User: What surface does this minibinder cover on its target, a DUF7587 domain-containing protein?

Target: MAEYGYRYRYFYRVEDEHSQAVTTPGKGISAAGRAGINLGATYGNQAEELRWNLQNHLDWSSNYESPFISAYDDEDVAFSIAEGRKEKLGRQHVTVTKIDVSKVHGQVEFRELRPLAERLGIWIPDKAYHNSEREWIFLHDIPDEAVVGVVEF

Starting binder: MLLSARRSADPRYAAEVEFERRGRRHRMRIPRHAGERWPVRYRDRRTGEVRSAELTAEEMLRRLAR

A model of the two together, with the target as the first chain:
């Protein structure tokens, strides 16, 4: 059985002072919310819960505390987004954190965003759509052992 | 292109490195637990030529701290 970890090892999280999920040196990356989510859900209450949480995660105007952590599978994409947050949005503290999922001894759950959104019937908002092709979501936590570099912008 | 490396004053990090990418300089902090080998390009100080290598944080420090 092929898992996403076999095909994609490195991920890049763009973070700024407005981000909900937070990277804490020595403690990894934590989502703001802790909603119990089954990323594999295809029907029923679990799928509705997953859909609702993902819709809110993608809605940048929402104050809902997302259980997800966004990251990208391409360094160039992450750097371009980080540069845009600094230069176009005027963010004061922008980082890109390199994540190596092969370093995780326990479990880490993540899914590619576009296939997941298609399965759930979710429309990705126009503002989020540009880079959603390379976007992945992680559930709850990325362990500190997976954090292998932090680039400041 | 890797420009320099130095030991970090913060004990959570093994090194702080400066690199240039697409005309911009960036600083990266490498956690102490990371044994990662990084594919980098750097200017060999003896020859002046750009070399490619896969380096750990310690190797970067040895080659670029001068």
């Amino acid at each position: 059985m092929a898992e996403y970890g076999y095909r994609y090892r490195y991920f890049y999280r763009v973070e700024d002072e407005h981000s909900q999920a937070v990277t804490t040196p020595g403690k990894g990356i934590s989502a703001a919310g802790r909603a119990g989510i089954n990323l594999g859900a295809t029907y029923g209450n679990q799928a509705e819960e997953l859909r609702w949480n993902l819709q809110n995660h993608l809605d940048w105007s929402s104050n809902y505390e997302s259980p997800f952590i966004s990251a990208y599978d391409d360094e160039d994409v992450a750097f371009s987004i980080a540069e845009g947050r600094k230069e176009k949005l005027g963010r004061q503290h922008v980082t890109v954190t390199k994540i190596d999922v092969s370093k995780v001894h326990g479990q880490v759950e993540f899914r590619e965003l576009r296939p997941l959104a298609e399965r759930l019937g979710i429309w990705i908002p126009d503002k989020a759509y540009h880079n959603s092709e390379r976007e992945w979501i992680f559930l709850h936590d990325i362990p500190d052992e997976a954090v292998v570099g932090v680039v400041e912008f | 292109m890797l420009l320099s490396a130095r030991r970090s004053a913060d004990p959570r990090y093994a090194a702080e490195v400066e690199f240039e990418r697409r005309g911009r300089r960036h600083r990266m902090r490498i956690p102490r637990h990371a044994g990662e080998r990084w594919p980098v390009r750097y200017r060999d100080r003896r020859t002046g030529e750009v070399r490619s290598a896969e380096l750990t944080a310690e190797e970067m420090l040895r080659r670029l701290a001068r």

Reply: It covers the target's strand from Val148 to Glu152, pairing backbones with Val150 and Glu152. Nearby are a target helix bearing Asp76, Phe79, Glu83 and Glu87, a loop at Pro25, and Lys98 and Lys103. All structures and binding effects here are computed predictions, not measurements. Each mutant is compared with the reference, the best design so far.

User: Binder Ser4, in a strand, has no steady target contact. What would you expect from Ser4 to Ala?

Reply: Expect roughly unchanged binding. Alanine makes no steady contact either, and the starting design remains the reference.

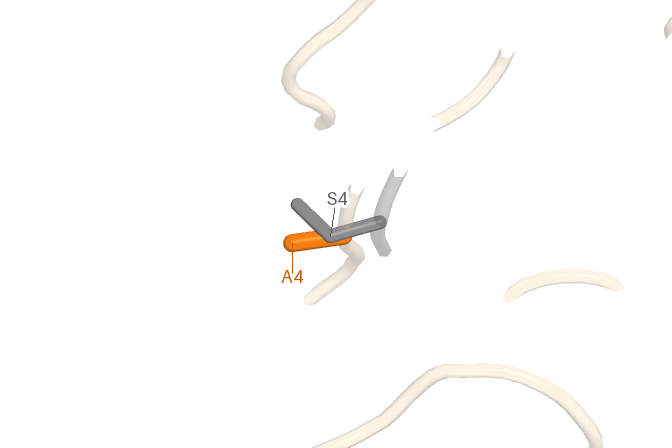
Ser4 to Ala, with the old side chain gray and the new orange; target residues, blue in close-ups, are too distant to appear. In every panel, a dashed line is a polar contact in that particular model; some don't hold up in repeat predictions, and the text doesn't count them.

User: Binder Met28, in the pairing strand, rests on target Gly149 and Val151. Does Met28 to Leu make the association less stable?

Reply: No, it is predicted to become more stable, and this mutant becomes the reference. Leucine touches the same residues, while binder Glu36 gains contact with target Val148 and binder His26 leaves target Phe79. A branched, less flexible side chain may fit this nonpolar patch more snugly.

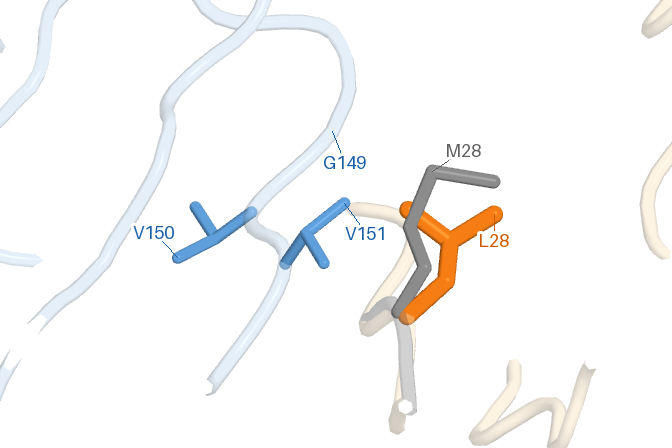
Met28 to Leu beside target Gly149, Val150 and Val151.

User: Binder Arg21 forms a salt bridge with target Asp76 and lies against Phe79. Characterise the outcome of Arg21 to Met.

Reply: Predicted binding is impaired. Methionine still touches Phe79, but the salt bridge goes, as does binder Phe19's contact with Phe79. Nonpolar bulk apparently cannot replace the charge.

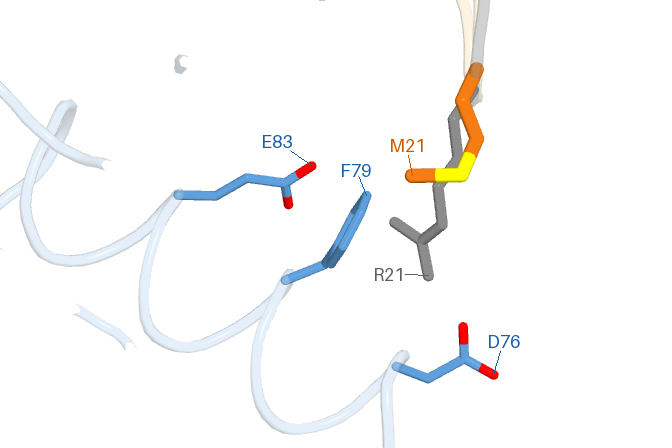
Arg21 to Met with target Asp76, Phe79 and Glu83.

User: Binder Phe19 sits against target Phe79 and Val151. I propose that Phe19 to Tyr would impair recognition. True?

Reply: True, according to the prediction. Tyrosine only grazes those residues, although binder His26 regains Phe79. The added hydroxyl probably suits this nonpolar spot poorly and displaces the ring.

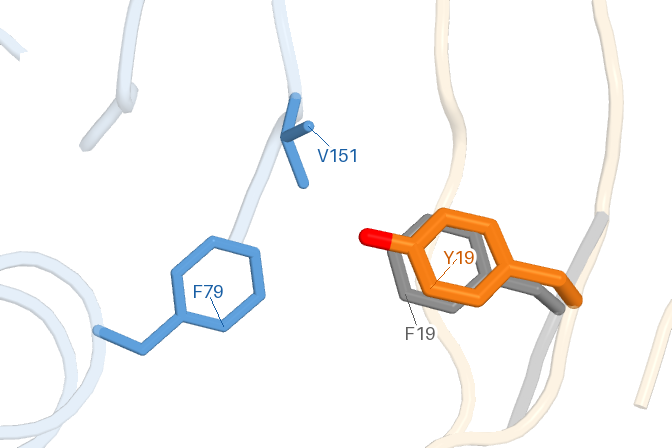
Phe19 to Tyr near target Phe79 and Val151.

User: Arg63, in the binder's helix, makes no lasting contact with the target. Would Arg63 to Leu make the binder better?

Reply: Probably not; predicted binding looks unchanged, so Arg63 stays. Leucine also lies off the interface. Binder Glu36 loses its salt bridge with target Lys103, at no evident cost.

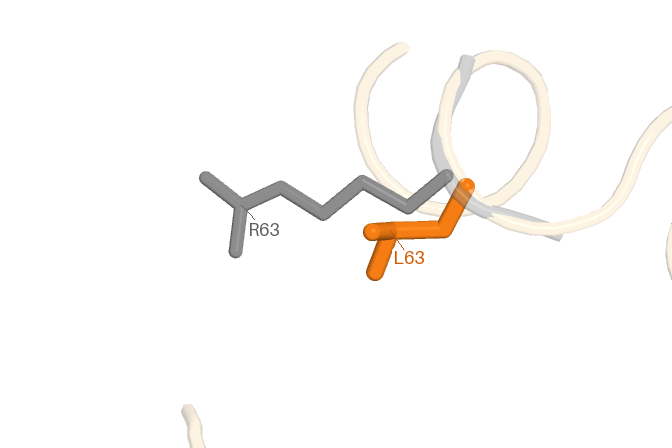
Arg63 to Leu, with no target residue near enough to draw.

User: Binder Leu28 covers target Gly149 and Val151. In the model, does Leu28 to Ala tighten or loosen the complex?

Reply: It loosens the modelled complex. Alanine keeps Val151 but no longer reaches Gly149, and binder His26 returns to target Phe79. Glycine has no side chain, so the binder probably has to supply the bulk that fills the space above it.

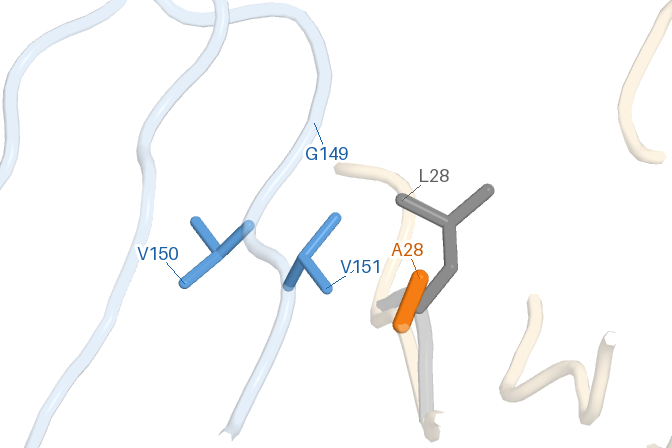
Leu28 to Ala opposite target Gly149, Val150 and Val151.

User: What would you expect from Leu28 to Gly, at that same contact with target Gly149 and Val151?

Reply: Expect weaker binding, likely. Glycine only brushes target Val150 and Val151, and binder Tyr13 loses target Pro25. Binder His26 picks up Phe79 and binder Ala34 gains a backbone hydrogen bond to target Lys103, yet these do not compensate. Missing bulk is again the likely cause, perhaps along with a floppier strand.

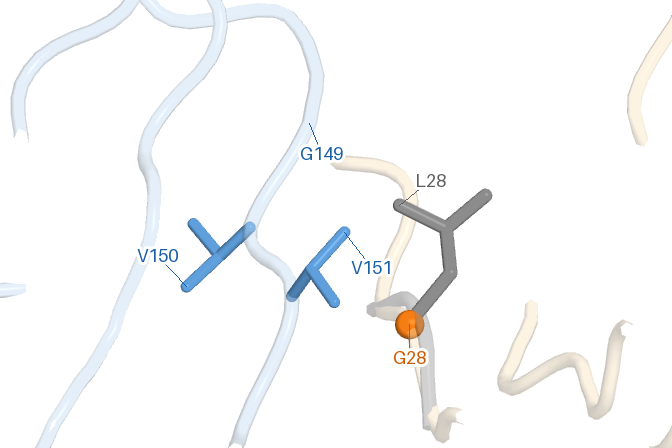
Leu28 to Gly with target Gly149, Val150 and Val151.

User: His33, in a binder loop, hydrogen-bonds to the backbone of target Asp144 and Val147 and leans on Asp144 and Glu145. Does His33 to Ser make the association less stable?

Reply: Yes, the predicted association is less stable. Serine holds no steady contact, and binder Pro31 loses target Val147. Although serine can form hydrogen bonds, it is probably too short to reach these backbone groups.

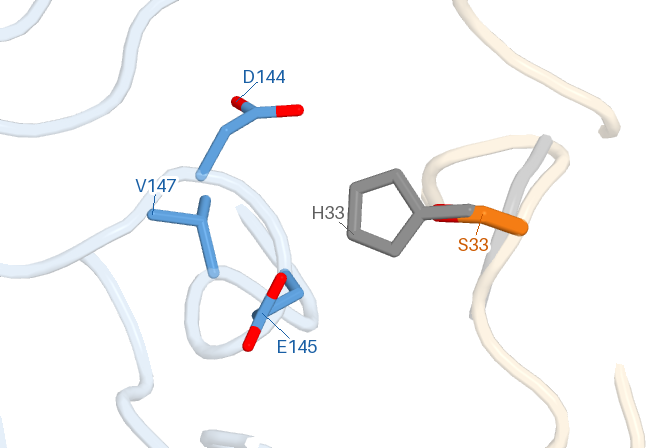
His33 to Ser near target Asp144, Glu145 and Val147.

User: Binder Arg21 pairs with target Asp76 and touches Phe79. How would you characterise Arg21 to Gln?

Reply: Impaired binding is predicted. Glutamine keeps the Phe79 contact but not the salt bridge. Since polar and nonpolar neutral replacements both fall short, the positive charge is probably what counts.

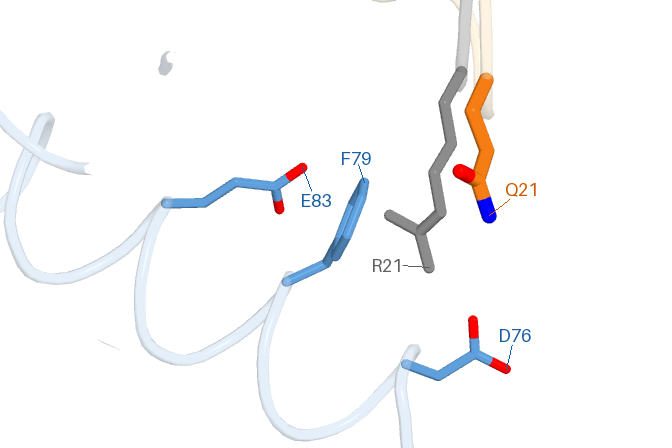
Arg21 to Gln with target Asp76, Phe79 and Glu83.

User: Binder Trp38, in a strand, lies on target Lys98 and Gly149. Is it true that Trp38 to Met would impair recognition?

Reply: Not true; predicted recognition stays steady, and Trp38 is retained. Methionine has no stable target contact, binder Glu36 loses target Val148, and binder His26 gains Phe79. This suggests that tryptophan's particular contacts are dispensable.

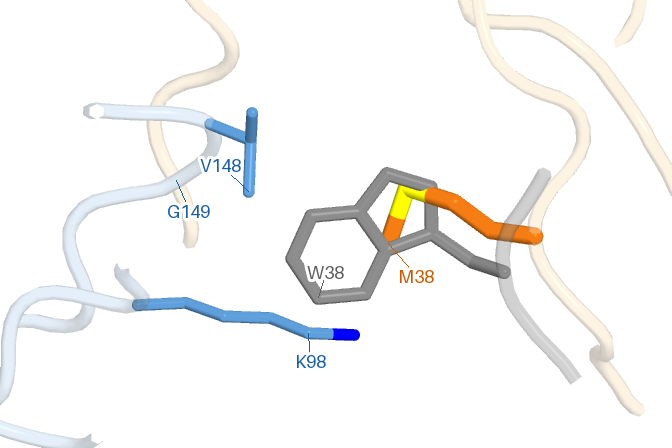
Trp38 to Met beside target Lys98, Val148 and Gly149.

User: Binder His26 rests against target Val151 and Phe153. Would His26 to Tyr be an improvement?

Reply: Probably not; binding looks unchanged in the prediction, so His26 stays. Tyrosine keeps those contacts, adds Phe79 and hydrogen-bonds to target Glu83. The contacts do not explain why this brings no gain.

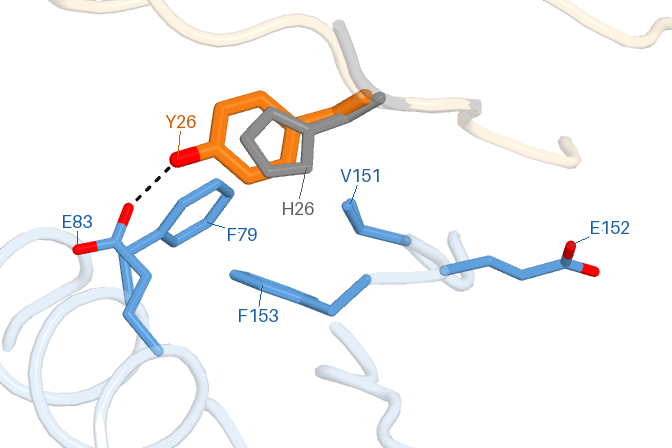
His26 to Tyr among target Phe79, Glu83, Val151, Glu152 and Phe153.

User: Arg12, in a binder loop, touches target Pro25. Does Arg12 to His tighten or loosen the modelled complex?

Reply: It tightens the modelled complex, and this mutant, carrying Leu28 and His12, becomes the reference. Histidine contacts both Pro25 and Gly26 of the target. A compact ring may settle against this uncharged turn better than a long, charged chain.

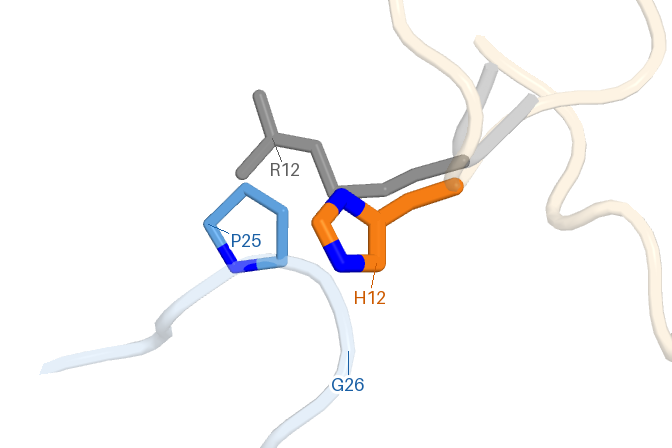
Arg12 to His beside target Pro25 and Gly26.

User: Gly35, in another binder loop, has no consistent target contact. What do you expect from Gly35 to Asp?

Reply: Expect stronger binding, probably, so Asp35 joins the reference. It forms a salt bridge with target Lys103, and binder His26 gains a hydrogen bond to the backbone of target Glu152. The new charge pair is the likeliest explanation.

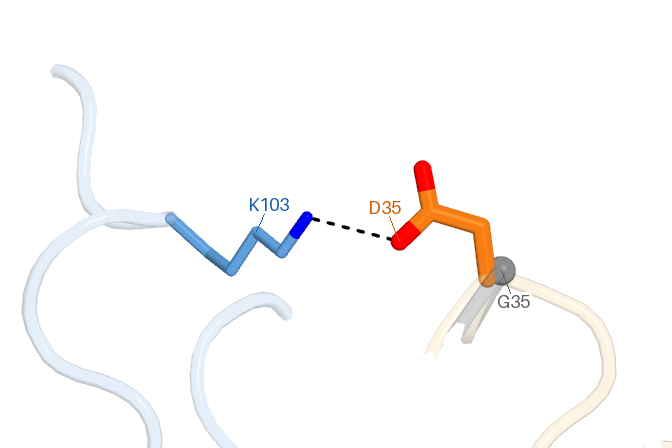
Gly35 to Asp near target Lys103.

User: In this reference, binder Trp38 still meets target Lys98 and Gly149. Does Trp38 to His destabilise the association?

Reply: Yes, it is computed to be less stable. Histidine only skims target Val148. Binder His26 loses its hydrogen bond to Glu152, while binder Glu36 gains contact with target Tyr10. Methionine gave up tryptophan's contacts without a penalty, so histidine's polarity may be the problem.

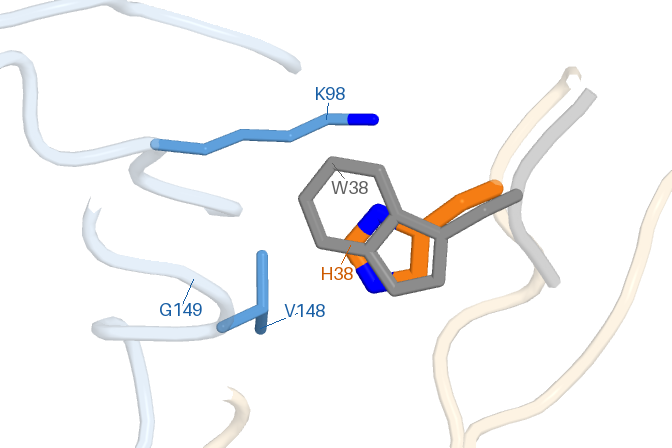
Trp38 to His with target Lys98, Val148 and Gly149.

User: Characterise Trp38 to Phe, at that same contact with target Lys98 and Gly149.

Reply: Predicted binding is unchanged, and the reference keeps Trp38. Phenylalanine makes only glancing contact with target Lys98 and Val148. Together, the variants suggest that a sizeable hydrophobic side chain matters here more than close contact with the target.

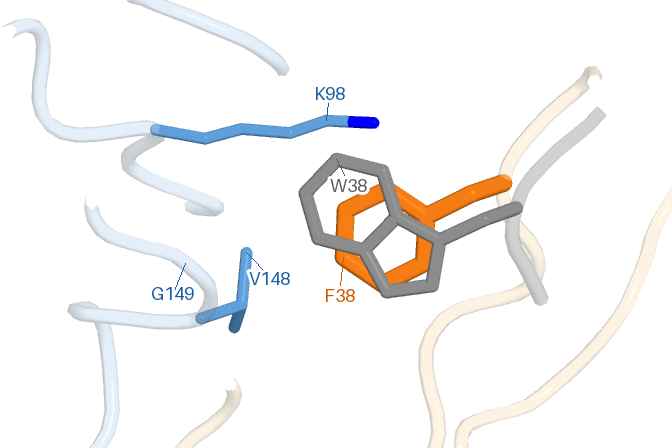
Trp38 to Phe with target Lys98, Val148 and Gly149.

User: Binder Arg51, in a strand, has no steady hold on the target. I claim that Arg51 to Gln would impair recognition. True?

Reply: Not true; recognition is predicted to stay steady. Glutamine does not engage the target either, and the substitution is not carried forward.

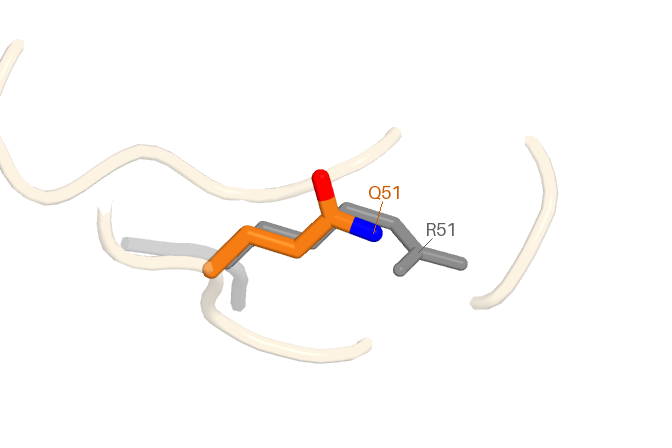
Arg51 to Gln, with no target residue close enough to show.

User: Which design is best overall?

Reply: The one combining Met28 to Leu, Arg12 to His and Gly35 to Asp. It is predicted to be far better than the start, and its interface is modelled with confidence.

Final binder: MLLSARRSADPHYAAEVEFERRGRRHRLRIPRHADERWPVRYRDRRTGEVRSAELTAEEMLRRLAR

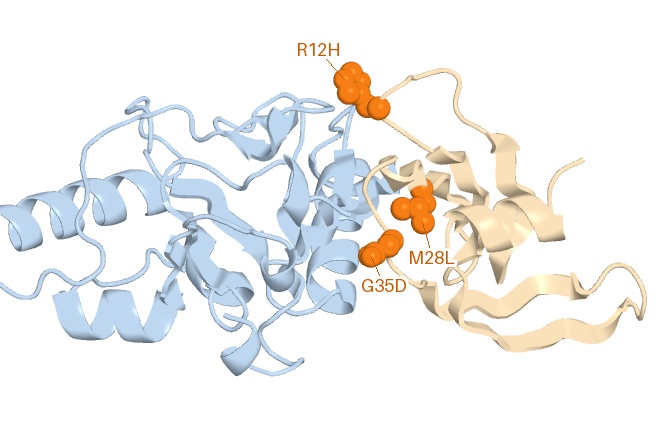
The final complex, with the target pale blue, the binder pale orange and the changed side chains as orange spheres.

User: What does this target want from a binder?

Reply: The modelled interface centres on a strand, with binder Arg27 and Arg29 pairing backbones with target Glu152 and Val150. Around it, the predictions favor nonpolar packing: binder Leu28 over target Gly149 and Val151, and binder Phe19 against target Phe79 and Val151. They also favor binder His33 reaching the backbone of target Asp144 and Val147, and binder His12 against target Pro25 and Gly26.

Complementary charges are favored too, with binder Arg21 facing target Asp76 and binder Asp35 facing target Lys103. Binder Arg24 also bridges to target Glu83 and Glu87, and binder Arg29 to target Glu152, though neither is varied here.

Binder position 38 accepts tryptophan, phenylalanine or methionine, and position 26 accepts histidine or tyrosine. The substitutions away from the interface, at 4, 51 and 63, make little predicted difference. The predictions argue against small side chains at binder positions 28 and 33, a neutral residue at 21, tyrosine at 19 and histidine at 38.